Scientist: What surface of the target does this antibody Fv cover?

Colleague: A helix, the loop after it and the adjoining strand of an AsnC family transcriptional regulator from Haematobacter. None of these binders has been made or tested, so every structure and binding effect is a prediction.

Scientist: The target sequence is: MRCIFVQLRCTPGKTYAVADAIYDREVVSELYSTSGEWDLLAKIYIPEEEDTGRWLADNLFDIADIQRSLTTMTFKAF

The starting heavy and light chains are: VH: EVKLVESGGGLVQPGGSRKLSCAASGFTLSSYDMAWVRQAPGKGPEWVAFIRGKSGKTYYADTVTGRFTISRENAKNTLYLEMSSLRSEDTAMYYCARMDRIDFFIIGYLYWGQGTSVTVSS VL: DVVMTQTPLSLPVSLGDQASISCRSSQSVDPDNIISSLHWYLQKPGQSPKLLIYKISNRASGVPDRFSGSGSGTDFTLKISRVEAEDLGVYFCSQSFYHLTTFGGGTKLEIK

How do they meet?

Colleague: Numbering runs sequentially along each chain, without an antibody scheme. Binder residues are marked heavy or light, and the rest are the target's. Heavy CDR3 lies against the helix from Y16 to Y23, heavy CDR2 and light CDR3 flank E26 in the loop, and light CDR1 follows the strand around L31.

Scientist: Would heavy Y59→D/light I35→K/light Y98→P tighten or loosen the grip?

Colleague: Loosen it greatly, by prediction. No reliable pose emerges. Plausibly, aspartate repels E26, lysine puts charge against V28, and proline loses the tyrosine's hydrogen bond to the V28 backbone. The start remains the parent sequence, which changes only when a variant improves on it.

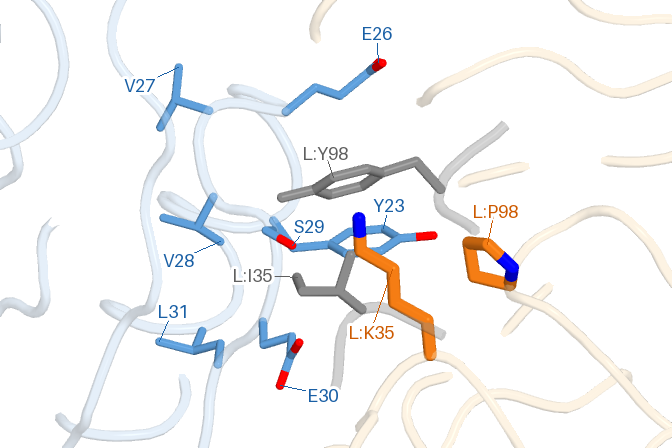
Light I35→K/Y98→P beside target Y23 and E26 to L31, with old side chains gray, new ones orange and target residues blue. These views use one predicted model apiece and draw its polar contacts as dashes; some don't hold up in repeat predictions, and the text doesn't count them.

Scientist: Does heavy D103→Y/heavy F104→A/light Y98→L make a weaker binder?

Colleague: A stronger one is predicted, and it becomes the parent sequence. Heavy D103 has no steady contact, whereas tyrosine lies against Y16, A17 and D20. Heavy A104 trades Y16 for Y23, and light L98 hydrogen-bonds through its backbone to Y23, giving up the V28 bond. Replacing an acid with a ring beside this acidic helix may help, though no mutation is isolated.

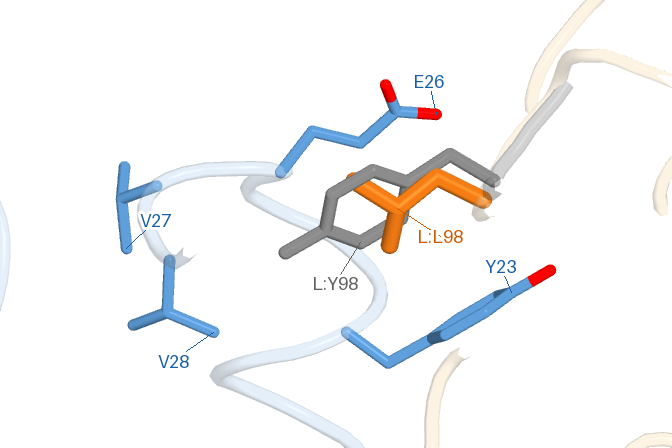
Light Y98→L with target Y23, E26, V27 and V28.

Scientist: How does heavy A104→F/light D32→F/light L98→F look for binding?

Colleague: Poor; predicted binding deteriorates sharply. Heavy F104 leaves A19 for L31, light F32 loses Y32, and light F98 loses the bond to Y23. The binder shifts, perhaps to accommodate three added rings.

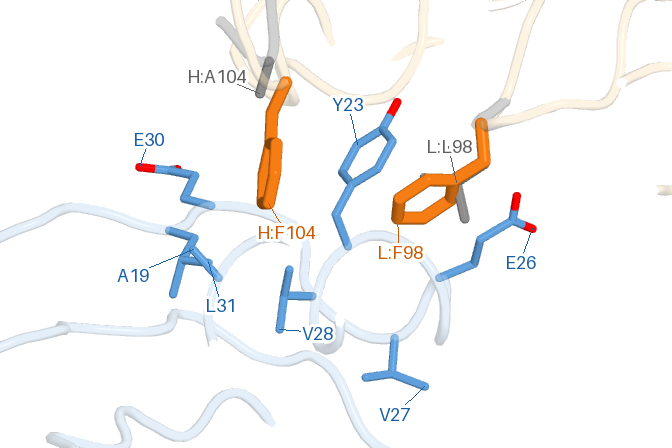
Heavy A104→F/light L98→F near target A19, Y23, E26 and L31, with the old binder overlaid on the new pose.

Scientist: Is heavy R101→N/light L98→N enhancing, neutral or detrimental for affinity?

Colleague: About neutral, as computed. Heavy N101 loses the salt bridges to D20 and D24, and light N98 keeps E26 but lets go of Y23. Heavy R52 gains a bond to the Y23 backbone, but the contacts hardly explain such tolerance.

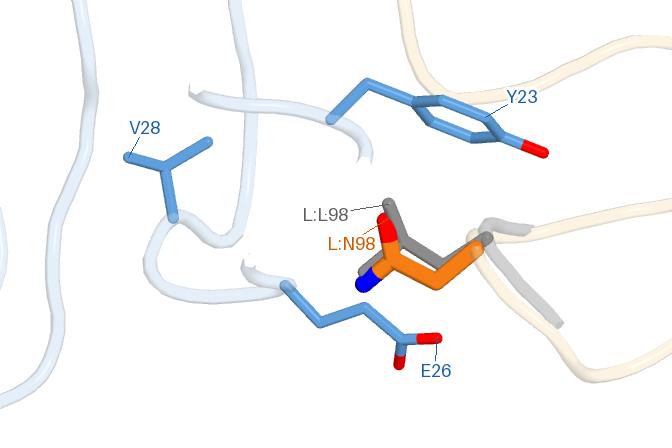
Light L98→N with target Y23, E26 and V28.

Scientist: Does heavy Y59→F/heavy A104→S/light I34→L weaken or strengthen the association?

Colleague: It weakens the modelled association. Heavy F59 still meets E26, heavy S104 still touches A19 and Y23, and light L34 keeps the backbone bond with L31. These unchanged contacts leave the loss unexplained.

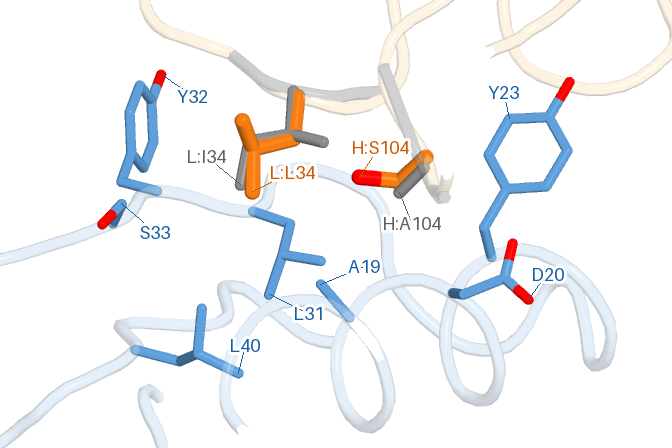
Light I34→L/heavy A104→S near target A19, Y23, L31 and Y32.

Scientist: Briefly, what is the expected effect of heavy Y59→F/heavy I106→R/light L98→A?

Colleague: Little change is expected. Heavy R106 adds salt bridges to D20 and D24, and heavy F59 stays against E26. However, light A98 and heavy R101 no longer nestle against Y23, which may offset the added attraction.

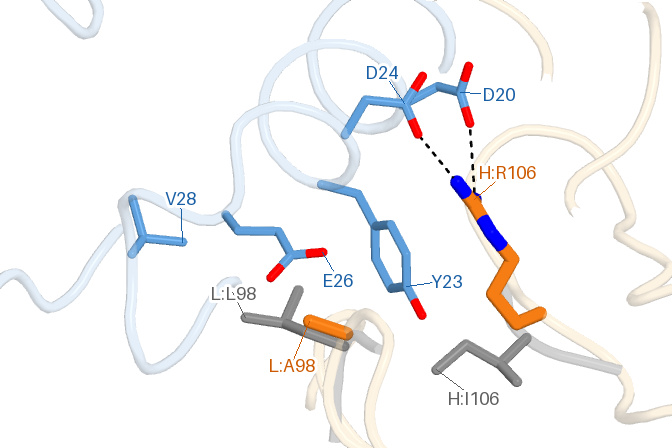
Light L98→A/heavy I106→R near target D20, Y23, D24 and E26.

Scientist: Would heavy R52→S/light D32→Y tighten or loosen the grip?

Colleague: Likely neither, by prediction. Serine gives up the E26 salt bridge and only grazes D24, while the new tyrosine keeps contact with target Y32. Fresh contacts, heavy K54 with D24 and light I34 with S33, may compensate.

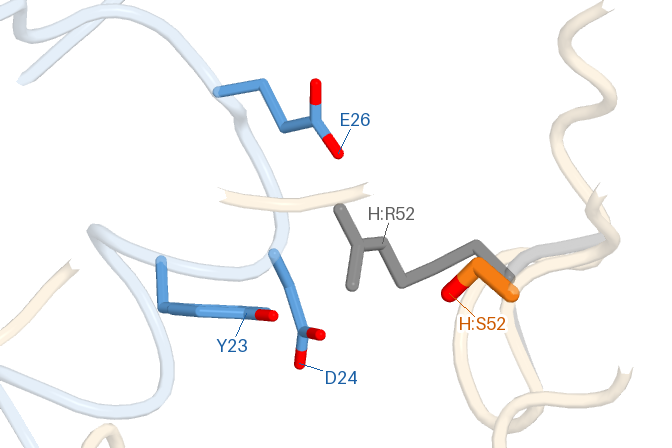
Heavy R52→S with target Y23, D24 and E26.

Scientist: Is the heavy Y59→F/R101→Y variant a weaker binder?

Colleague: Yes, much weaker in the prediction. Heavy F59 keeps E26, but heavy Y101 exchanges the salt bridges for a hydrogen bond to Y23. The asparagine variant tolerates losing those bridges, so the likelier trouble is a disturbed loop: heavy Y103 slips off A17 and D20.

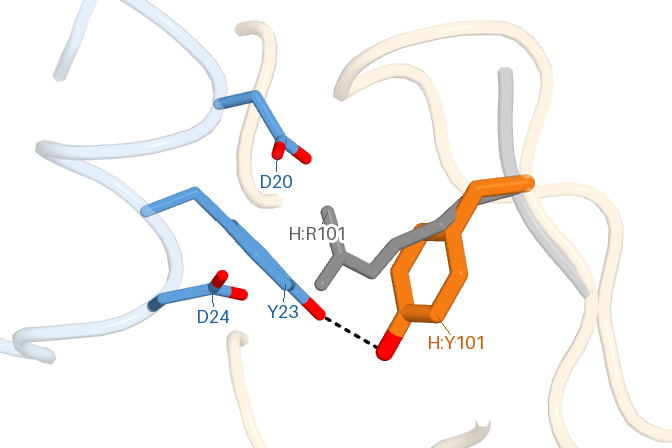
Heavy R101→Y with target D20, Y23 and D24.

Scientist: How does heavy R101→L/light N33→D/light L98→F look?

Colleague: Poor; computed binding falls steeply. Heavy L101 cannot form salt bridges, and heavy Y103 again loses A17 and D20. Light D33 keeps the asparagine's contacts but brings negative charge beside E30, probably repelling it. Light F98 reaches V28 but drops the Y23 bond.

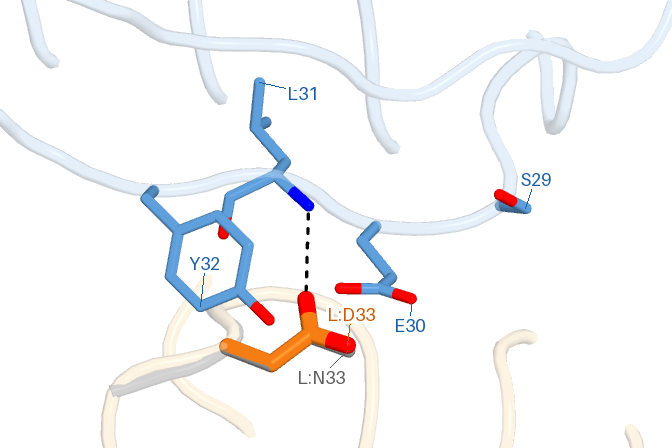
Light N33→D with target S29, E30, L31 and Y32.

Scientist: How would you classify heavy R52→K/light F97→L?

Colleague: As enhancing predicted affinity, so both mutations enter the parent sequence. Lysine keeps the E26 salt bridge and adds hydrogen bonds to the side chain and backbone of Y23. Heavy D33 now bonds to Y23 too, and heavy S55 to D24. Light L97 only brushes S29, where phenylalanine rests more fully, so the new polar network seems the likelier source.

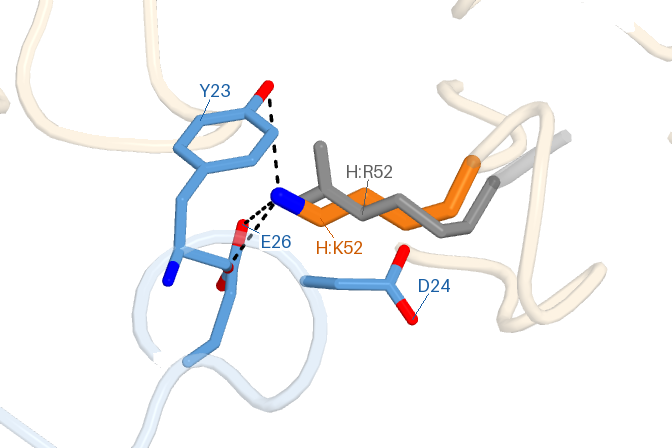
Heavy R52→K with target Y23, D24 and E26.

Scientist: Does heavy S55→R/heavy A104→H/light H99→N weaken or strengthen the association?

Colleague: It is predicted to weaken it severely. In the parent sequence, these residues respectively bond to D24, sit against A19 and bond to E26. Larger side chains might crowd the helix, but without a dependable pose the cause stays open.

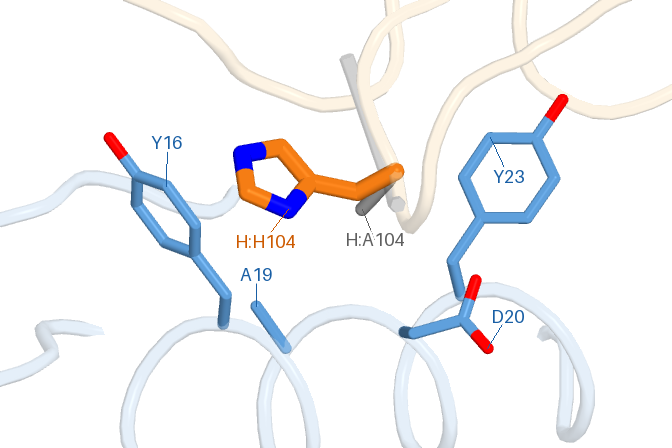
Heavy A104→H with target Y16, A19, D20 and Y23.

Scientist: What should I expect from heavy K52→V/Y103→I?

Colleague: Greatly diminished binding is expected. Valine touches only D24, losing the E26 salt bridge and the Y23 bonds, and heavy D33 and S55 lose their bonds too. Isoleucine holds Y16 but misses A17 and D20. Both ends of the helix lose contacts, which probably explains it.

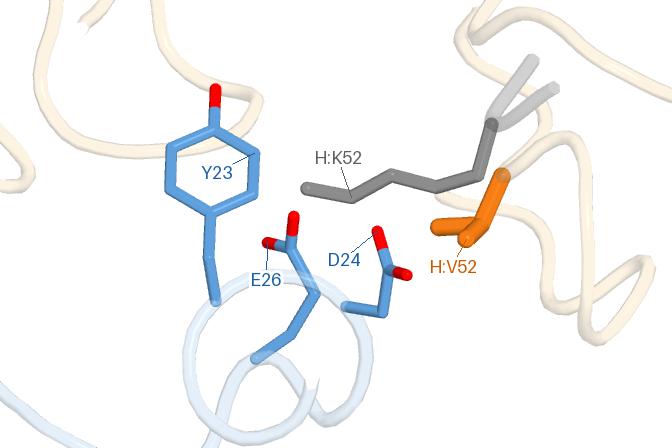
Heavy K52→V with target Y23, D24 and E26.

Scientist: Would heavy M99→R/heavy I102→V/light I35→F tighten or loosen the grip?

Colleague: Tighten it, as modelled, and all three carry forward. Heavy R99 hydrogen-bonds to Y23, where methionine has no steady contact. Light F35 gives up S29 but adds I22 and Y23 to V28, E30 and L31, apparently filling the space between helix and strand. Heavy position 102 makes no lasting contact either way.

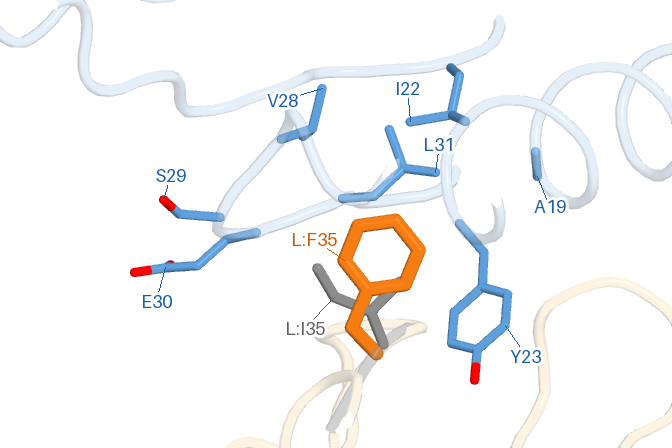
Light I35→F with target I22, Y23, V28, E30 and L31.

Scientist: Does heavy F50→V/S55→N/Y103→L make a weaker binder?

Colleague: Yes, a weaker one is predicted. Valine loses a faint touch on Y23, asparagine retains only the bond to the D24 backbone, and leucine misses A17. Heavy D33 and K52 also lose bonds to Y23, so several small losses may add up.

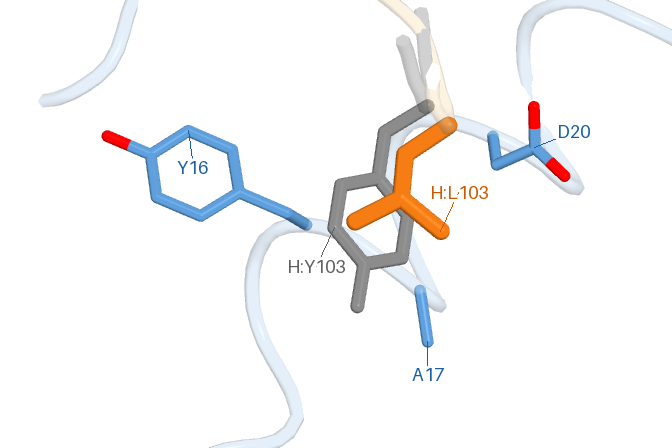
Heavy Y103→L with target Y16, A17 and D20.

Scientist: How does heavy R99→D/light F35→I/light L98→Y look?

Colleague: Poor; modelled binding declines. Heavy D99 loses the Y23 bond, and light I35 withdraws from I22, Y23 and L31. Light Y98 regains its V28 backbone bond and meets Y23, seemingly too little to compensate.

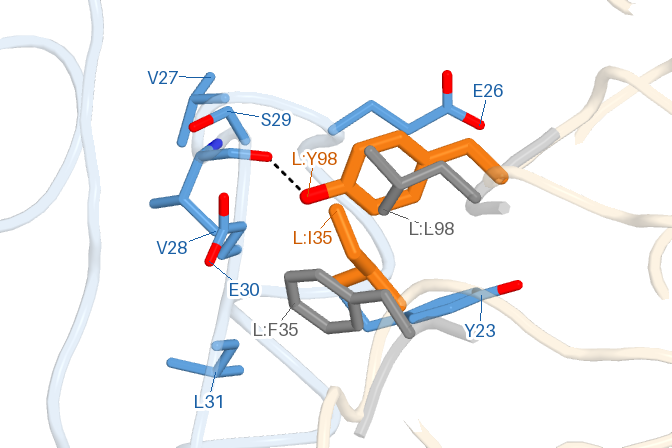
Light F35→I/L98→Y with target Y23 and E26 to L31.

Scientist: Is heavy F50→I/heavy Y103→H/light F35→S enhancing, neutral or detrimental?

Colleague: Strongly detrimental to predicted affinity. Light S35 merely skims Y23, probably leaving the ring's hydrophobic space empty. Heavy H103 bonds to the Y16 backbone but loses A17, and heavy I50 loses the slight Y23 contact.

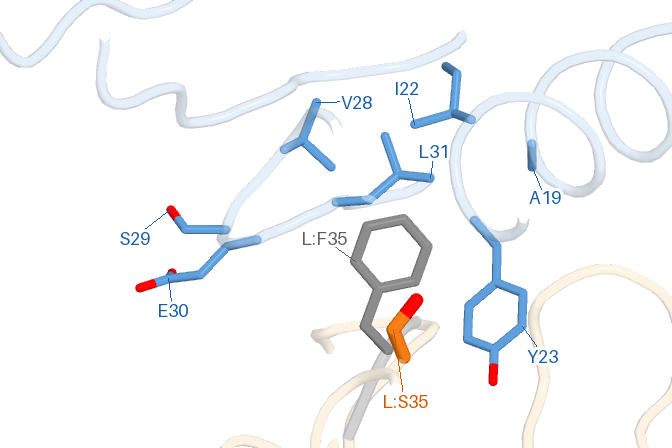
Light F35→S with target I22, Y23, V28, E30 and L31.

Scientist: Which design is best overall?

Colleague: The one carrying heavy R52→K/M99→R/I102→V/D103→Y/F104→A and light I35→F/F97→L/Y98→L. It is predicted to bind far better than the start, with a confidently modelled interface. Its sequence is: VH: EVKLVESGGGLVQPGGSRKLSCAASGFTLSSYDMAWVRQAPGKGPEWVAFIKGKSGKTYYADTVTGRFTISRENAKNTLYLEMSSLRSEDTAMYYCARRDRVYAFIIGYLYWGQGTSVTVSS VL: DVVMTQTPLSLPVSLGDQASISCRSSQSVDPDNIFSSLHWYLQKPGQSPKLLIYKISNRASGVPDRFSGSGSGTDFTLKISRVEAEDLGVYFCSQSLLHLTTFGGGTKLEIK

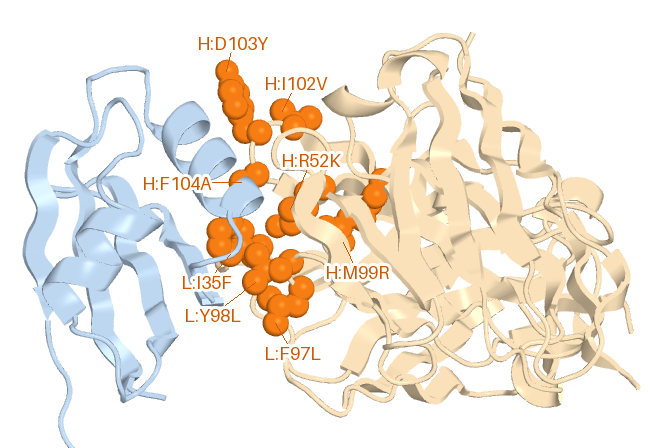
The whole final complex, with the target pale blue, the binder pale orange and side chains that differ from the start as orange spheres.

Scientist: What does this target want from a binder?

Colleague: The mutations come in groups, so individual preferences are inferences. The predictions favor surrounding Y23 with hydrogen-bond partners, here heavy D33, K52 and R99. They favor aromatic rings at heavy 103, across Y16, A17 and D20, and at light 35, between helix and strand. The target's acids suit basic or polar partners: heavy R101 for D20, heavy S55 for D24, and heavy K52 and light H99 for E26. Light N33 and I34 hold the L31 backbone.

The predictions disfavor variants that put acids beside E26 or E30, shrink either ring, or place tyrosine or leucine at heavy 101. Extra salt bridges or bulk offer no assured gain when contacts along the helix are given up.